# Designing an antibody Fv against KaiB

The target is the bacterial circadian clock protein KaiB: MRVTMASPRAAGAEIWELRLYVADRSPNCLLALANLEDACEKYLAGRYQLEVVDLQKDPRRAADDQILAVPTLVRRLPEPVRKVVGDLSDTDRLLAGLQLRRIDGAT

The starting Fv, with heavy chain (HC) and light chain (LC) each numbered sequentially: VH: EVQLQQSGPELVKPGASVKMSCKASGYTSTHFVSHWNKQSHGKSLEWIGYILDGIRDIGYNHKFKGKATLTVDKSSSTAYMDVRTLTSEDSAVYYCGRLTKDPTLYWGQGTTLTVSS VL: DVLMTQTPLSLPVSLGDQASISCRSSQTLLDSNGDIWLEWYLQKPGQSPKLLIYKASNRNSGVPDRFSGSGSGTDFTLKISRVEAEDLGVYYCFQTLHLPYTFGGGTKLEIK

A model of the two together, with the target as the first chain:
């Protein structure tokens, strides 16, 4: 099953391409989905596309990004490719892993 | 911290539908995963399904597909379950649950459904 | 679906006894990360189930240390070292690795 979380289209904005690899819907995988949506809407609103890849349903997709554990978030764009493993519950670790920084004071 | 309040008991006739609610308070996240469970009197629990409110990712136990419909209202932090074409076998206590920061569920107090002719 | 088999169905005890409850799954509950998705719940009459143990062996907050869980693949055990009156009720194991999530049939811990 493929779940897409699409932001409203923003004219001229660079779109981040994200994949979240899961195997079935264990609590870690469900929590990762929820945490990812929170982060994407807060920091990437209007600038991302998210694909959810279920490796139980399509195990060969693990080779696309060399996935060894689930859940794993992959930023495909912008390059270079980055991965974050786990339930994504620590926002600072998630942002650091994606090389996405919140500027303090939103300046 | 998270508190789940389910709607009150329901007494309904066979063939009808019922819509139950589960409202959360004390949430620290804007997104949540809702689960639903059924427990017939004197029996074990059966997992019905889950719904993730933001991306509308929904998974049903095959035993309840077509019988139960899960929805959410994100603005009120309320999950709903509609159970249709009721029979006496649907008489049960229905529990909602939520994942938030932990991979464990917070449970509501239960909604008792009695289907009687 | 993953079948969860609990034994015994009923476990009569005296207060202060050790109790041991078994749960067997028809598939491994160990994921590729090394996590084990097996939970134990206690349900007292008229109440919602209460989480005791998560990931097979971790006590939930506020759960007394007389409760311990073990197991690693398909065979799981909940032990209560000294049964107290507040421990009486029905215990359920619950797997959350494979959809649909499934519960065991329950073990009633009751006074002899």
């Amino acid at each position: 099953m493929r779940v897409t979380m699409a932001s409203p289209r923003a004219a001229g904005a660079e779109i981040w391409e994200l994949r979240l690899y899961v195997a079935d819907r264990s609590p870690n995988c469900l929590l990762a989905l929820a945490n990812l949506e929170d982060a994407c809407e807060k920091y990437l609103a209007g600038r991302y596309q998210l694909e959810v890849v279920d490796l139980q349903k399509d195990p060969r997709r693990a080779a696309d990004d060399q996935i060894l554990a689930v859940p794993t978030l992959v930023r495909r764009l912008p390059e270079p490719v980055r991965k974050v493993v786990g339930d994504l519950s620590d926002t600072d670790r998630l942002l650091a892993g994606l090389q996405l920084r919140r500027i303090d004071g939103a300046t | 911290e998270v508190q789940l309040q389910q709607s009150g008991p329901e007494l309904v006739k066979p063939g009808a539908s019922v819509k139950m609610s589960c409202k959360a308070s004390g949430y620290t996240s804007t997104h949540f995963v809702s689960h639903w469970n059924k427990q017939s009197h004197g029996k074990s629990l059966e997992w019905i399904g889950y719904i993730l409110d933001g991306i509308r990712d929904i998974g049903y136990n095959h035993k309840f597909k077509g019988k139960a419909t899960l929805t959410v209202d994100k603005s009120s932090s309320t999950a709903y379950m509609d159970v249709r074409t009721l029979t006496s076998e649907d008489s049960a206590v229905y529990y909602c649950g939520r994942l938030t920061k932990d991979p464990t569920l917070y449970w509501g107090q239960g909604t008792t459904l009695t289907v009687s002719s | 679906d993953v079948l969860m088999t609990q034994t015994p169905l009923s476990l009569p005890v005296s207060l202060g006894d050790q109790a041991s409850i078994s749960c067997r799954s028809s598939q491994t509950l160990l994921d590729s990360n090394g996590d084990i998705w097996l939970e134990w719940y206690l349900q007292k009459p008229g109440q919602s189930p209460k989480l005791l143990i998560y990931k097979a062996s971790n006590r939930n907050s506020g759960v007394p240390d007389r409760f311990s869980g073990s197991g690693s693949g398909t065979d799981f055990t909940l032990k209560i070292s000294r049964v107290e009156a507040e421990d009486l009720g029905v215990y359920y194991c619950f797997q959350t690795l494979h959809l649909p999530y499934t519960f065991g049939g329950g073990t009633k811990l009751e006074i002899k």

Every structure and binding outcome here is a computed prediction rather than a measurement.

## The first and second CDR loops

Problem: HC Val33 packs against target Leu30, and HC Asp57 forms a salt bridge with target Arg25. What do V33I and D57S do together?

Solution: Predicted binding is about the same, so the starting design remains the running best. Ile33 reaches target Leu31 as well as Leu30, while Ser57 makes no steady contact and HC Tyr50 loses its hold on Arg25. Gains and losses may cancel, but the two mutations cannot be judged separately.

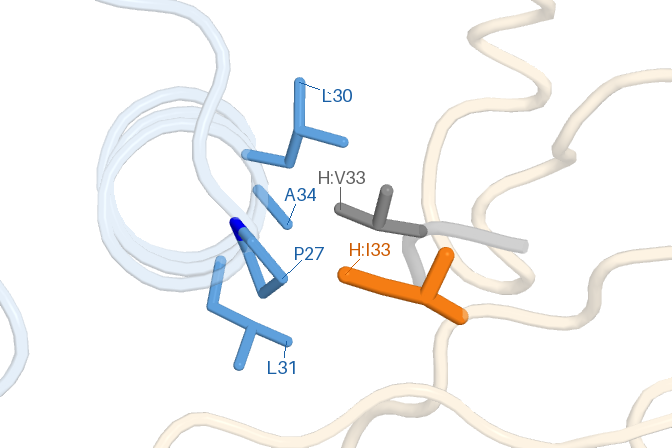
HC V33I near target Pro27, Leu30, Leu31 and Ala34, with the old side chain gray, the new one orange and target residues blue. In every panel, a dashed line is a polar contact in that particular model; only those that persist from model to model count as bonds in the text.

Problem: HC Ser29 has no steady target contact, and LC Trp37 lies against target Ser26, Pro27 and Asn28. How does a variant with HC S29K and LC W37R fare?

Solution: It is predicted to bind more tightly and becomes the running best. Lys29 hydrogen-bonds to target Asn35, while Arg37 still touches Pro27 and hydrogen-bonds to Asn28. Long hydrogen-bond donors plausibly suit these asparagines, though either mutation could account for the gain.

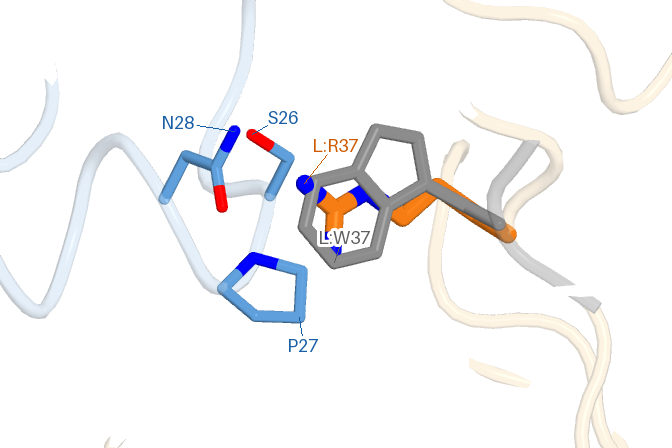
LC W37R with target Ser26, Pro27 and Asn28.

Problem: HC Ile55 touches target Met5 and Glu37, with a backbone hydrogen bond to the latter. What follows from I55S?

Solution: Predicted binding hardly moves, and the running best stands. Ser55 has no steady contact, but HC His31 picks up target Ala34 and HC Asp57 picks up Leu33. These shifts may compensate, or isoleucine may have contributed little.

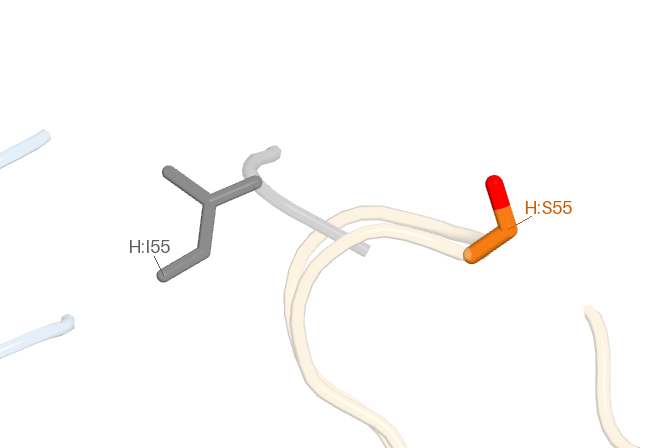
HC I55S, with the old binder laid onto the new pose and no target residue near enough to draw.

## The HC loops along the target helix

Problem: HC Leu52 rests on target Leu33 and Ala34, while HC Pro103 has no steady contact. What happens with L52V plus P103D?

Solution: This variant is predicted to bind more weakly and is set aside. Val52 keeps both contacts, but HC Ile55 loses its backbone bond to target Glu37. Asp103 meets target Pro27 and Asn28 and sits near Asp87, whose salt bridge with HC Lys101 disappears. Charge repulsion, the shorter valine or both could be responsible.

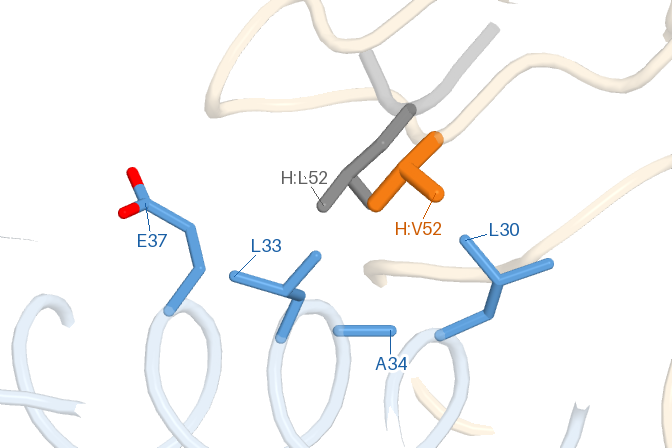
HC L52V with target Leu30, Leu33, Ala34 and Glu37.

Problem: HC Asp57 lies against target Arg25 and pairs with its charge. What is the effect of D57K?

Solution: The variant is predicted to bind far more weakly, so Asp57 stays. No reliable bound arrangement emerges, leaving no new contacts to interpret. A positive lysine facing a positive arginine is a likely cause.

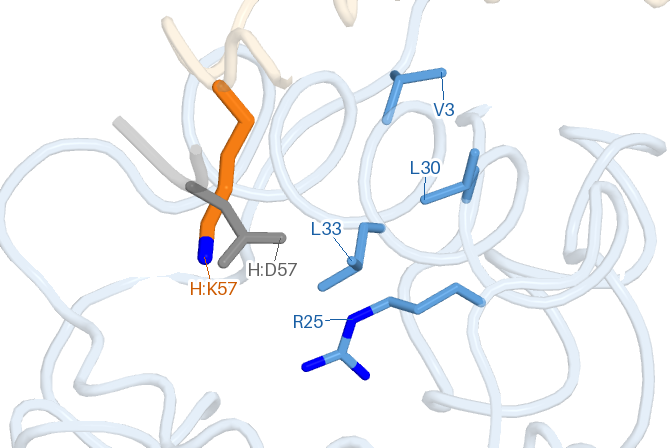
HC D57K with target Val3, Arg25, Leu30 and Leu33.

Problem: HC His31 contacts target Glu37, Asp38 and Glu41, with a backbone hydrogen bond to Asp38. How does H31S compare?

Solution: Tighter binding is predicted, making this the running best. Ser31 keeps the backbone bond, touches target Ala34 and hydrogen-bonds to Glu37 and Asp38. HC framework residue Lys74 also gains a salt bridge with Glu37. A small hydroxyl side chain seems to fit among these carboxylates better than a ring does.

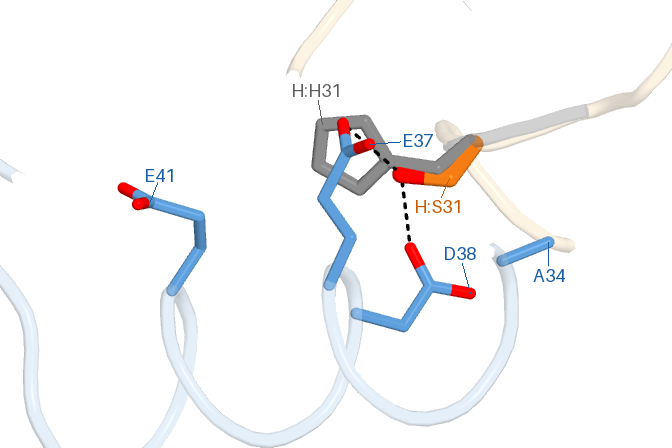
HC H31S with target Ala34, Glu37, Asp38 and Glu41.

Problem: HC Leu52 still sits on target Leu33 and Ala34. What does its isomer do in L52I?

Solution: The mutation is predicted to weaken binding and is dropped. Ile52 adds a contact with target Leu30, yet Glu37 loses its packing with HC Ser31 and its bond to the HC Ile55 backbone. Branching next to the backbone, as in valine, may shift the loop unfavorably.

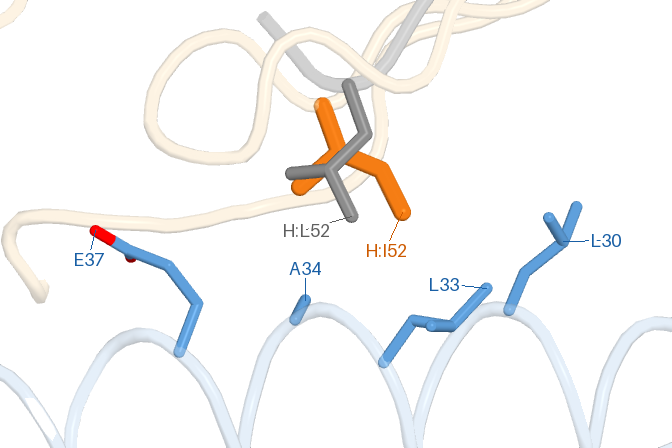
HC L52I with target Leu30, Leu33, Ala34 and Glu37.

Problem: HC Ile55 now touches target Met5, Leu33 and Glu37, and its backbone bonds to Glu37. What comes of I55L?

Solution: This variant is predicted to bind more tightly and takes over as the running best. Leu55 keeps those contacts and reaches target Leu50. Elsewhere, HC Leu52 gains target Glu37, HC Lys101 gains Leu31, and HC Ser31 bonds to the Asp38 backbone. Leucine probably extends further into this hydrophobic patch than isoleucine can.

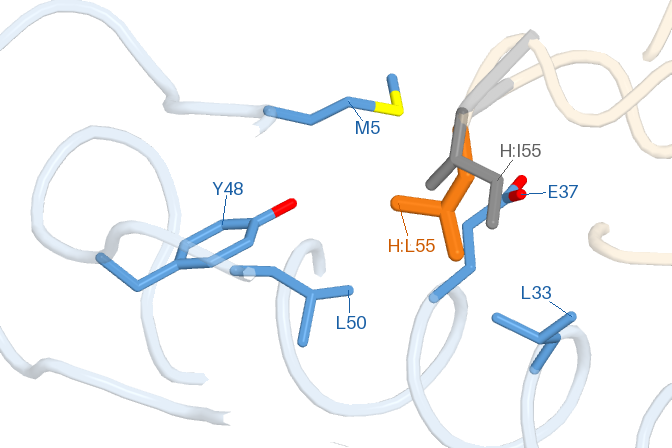
HC I55L with target Met5, Leu33, Glu37, Tyr48 and Leu50.

Problem: With HC Leu55 against target Met5, Leu33, Glu37 and Leu50, what does L55F do?

Solution: The prediction is essentially unchanged, and Leu55 is retained. Phe55 additionally reaches target Val3, Leu36 and Tyr48, but the backbone bonds from HC positions 54 and 55 to Glu37 vanish. Extra hydrophobic contact appears to be traded against hydrogen bonding.

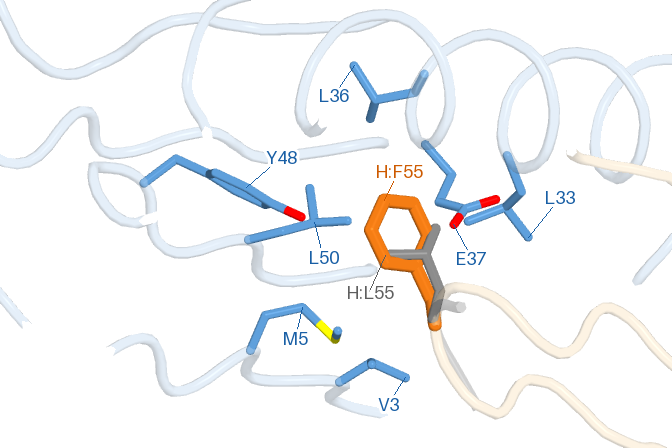
HC L55F with target Val3, Met5, Leu33, Leu36, Glu37, Tyr48 and Leu50.

## Around target Arg25 and Pro27

Problem: HC Leu99, in CDR-H3, covers target Pro27, Leu30 and Leu31. How does L99G fare?

Solution: Binding is predicted to be weaker, so the running best keeps its leucine. Gly99 only grazes Leu31. Removing the side chain probably leaves this nonpolar surface poorly covered.

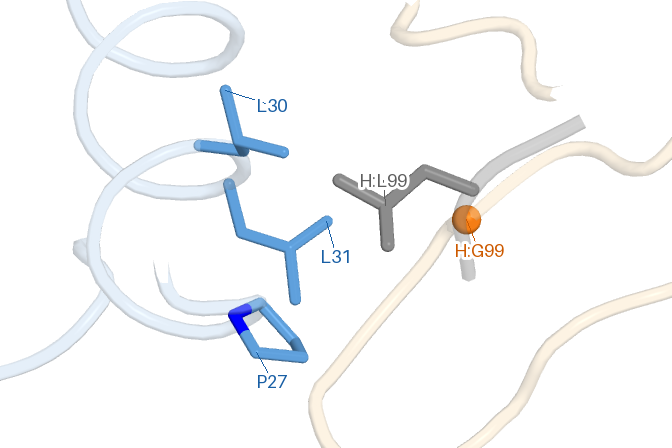
HC L99G with target Pro27, Leu30 and Leu31.

Problem: HC Asp57 holds its salt bridge to target Arg25. What results from D57V?

Solution: Much weaker binding is predicted, and the variant is discarded. Val57 touches target Leu33 instead, while HC Lys101 loses target Leu31 and Asp87. The missing salt bridge is unlikely to be the whole reason, since serine was tolerated alongside V33I. A branched, nonpolar group may also fit badly beside the arginine.

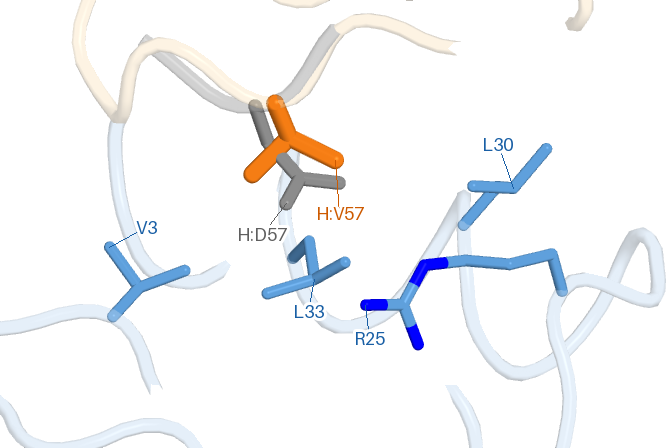
HC D57V with target Val3, Arg25, Leu30 and Leu33.

Problem: HC Tyr50 hydrogen-bonds to target Arg25 and packs against Arg25 and Leu30, whereas LC Leu97 just brushes target Asp24 and Ser26. What do HC Y50G and LC L97M do together?

Solution: The pair is predicted to bind far more weakly, and neither mutation is kept. Met97 settles against Asp24, but Gly50 has no steady contact, and hydrogen bonds from HC Lys29 to target Asn35 and HC Ser31 to Glu37 are lost. Removal of the tyrosine is the likelier cause, although no variant isolates it.

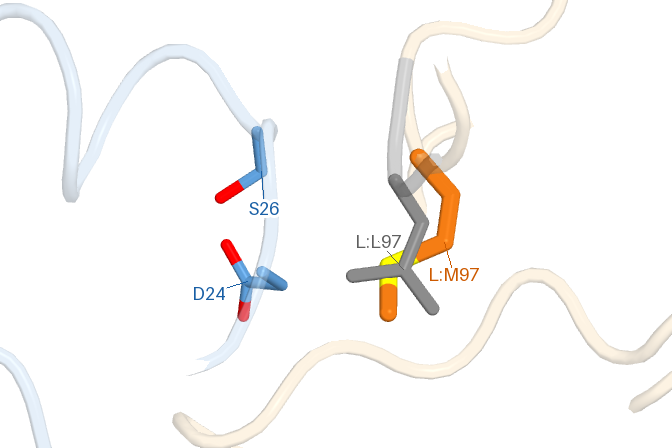
LC L97M with target Asp24 and Ser26.

Problem: LC Tyr101 hydrogen-bonds to the backbone of target Arg25. What is the effect of Y101I?

Solution: Predicted binding weakens, leaving the running best in place. Ile101 touches target Pro27 but has no hydroxyl to offer, and HC Tyr50 also loses its hydrogen bond to Arg25. The two tyrosines may cooperate in holding this target loop.

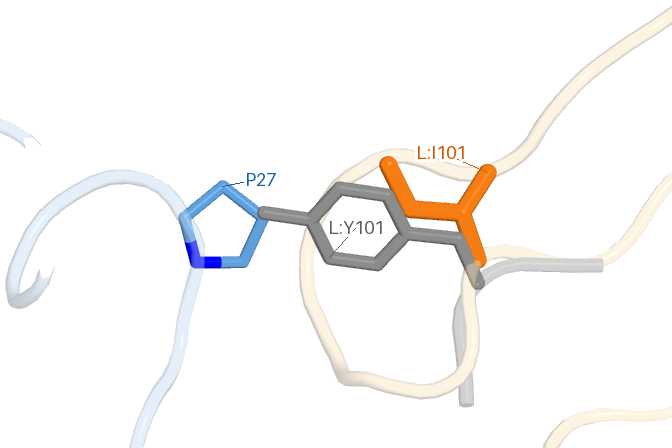
LC Y101I near target Pro27, with the old binder laid onto the new pose.

## Side chains near target Asp24 and Glu37

Problem: HC Asp53 makes only glancing contact with target Glu37. LC Leu99 lies against target Asp24 and Arg25, with a backbone bond to Asp24. How do HC D53N and LC L99G fare together?

Solution: The variant is predicted to bind much more weakly and is not carried forward. Asn53 remains marginal, while Gly99 keeps the backbone bond but none of the packing. That loss may outweigh any relief from removing a negative charge near Glu37, though the effects cannot be separated.

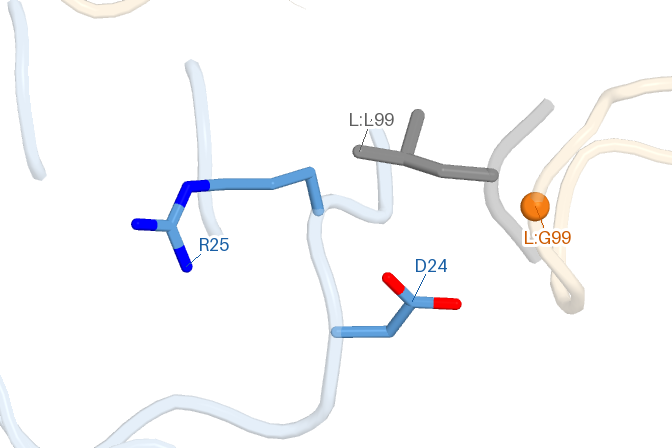
LC L99G with target Asp24 and Arg25.

Problem: HC Leu52 now contacts target Leu33, Ala34 and Glu37. What happens with L52Q?

Solution: Predicted binding is far weaker, so Leu52 stays. Gln52 still touches Leu33 and Ala34, but the backbones of HC Gly54 and Leu55 both release Glu37. A polar amide probably suits this nonpolar spot poorly. Every variant replacing Leu52 loses the bond from position 55, suggesting that leucine helps position the loop.

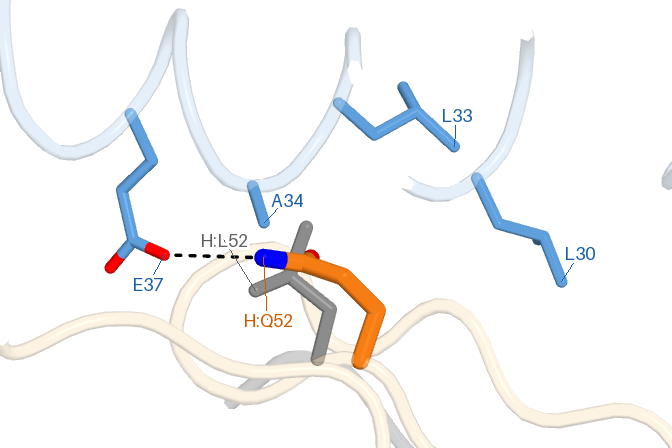
HC L52Q with target Leu30, Leu33, Ala34 and Glu37.

## What KaiB wants from a binder

The best design overall carries HC S29K, H31S and I55L with LC W37R. It has a confidently modelled interface and is predicted to bind far more tightly than the start.

Its sequence is: VH: EVQLQQSGPELVKPGASVKMSCKASGYTKTSFVSHWNKQSHGKSLEWIGYILDGLRDIGYNHKFKGKATLTVDKSSSTAYMDVRTLTSEDSAVYYCGRLTKDPTLYWGQGTTLTVSS VL: DVLMTQTPLSLPVSLGDQASISCRSSQTLLDSNGDIRLEWYLQKPGQSPKLLIYKASNRNSGVPDRFSGSGSGTDFTLKISRVEAEDLGVYYCFQTLHLPYTFGGGTKLEIK

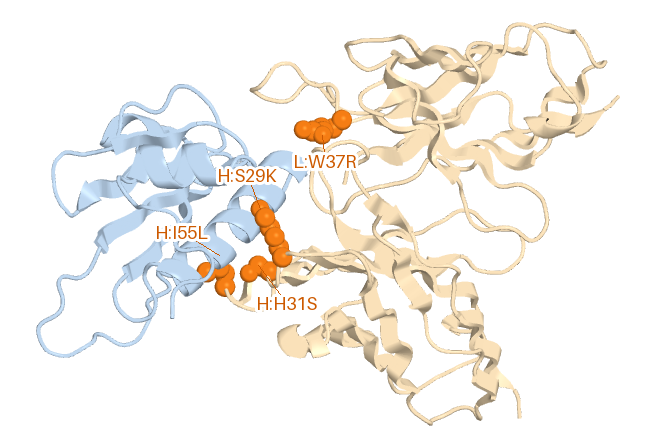
The final complex, with the target pale blue, the binder pale orange and side chains that differ from the start as orange spheres.

The predictions favor leucines along the target's nonpolar surface: HC Leu99 over Pro27, Leu30 and Leu31, HC Leu52 on Leu33 and Ala34, and HC Leu55 toward Met5 and Leu50. Phenylalanine does about as well at position 55.

At the polar sites, they favor a small hydroxyl at HC position 31, beside target Glu37 and Asp38, and a CDR-H2 backbone placed to bond with Glu37. Long donors at HC 29 and LC 37, facing target Asn35 and Asn28, help as a pair.

Around target Arg25, they favor keeping HC Asp57 and LC Tyr101, and probably HC Tyr50 and LC Leu99, whose mutations were tested only in combination.

The changes to avoid, by these predictions, are lysine or valine at HC 57, beta-branched or polar residues at HC 52, and glycine in place of a well-packed side chain. Added packing appears to bring little when it costs the hydrogen bonds to Glu37.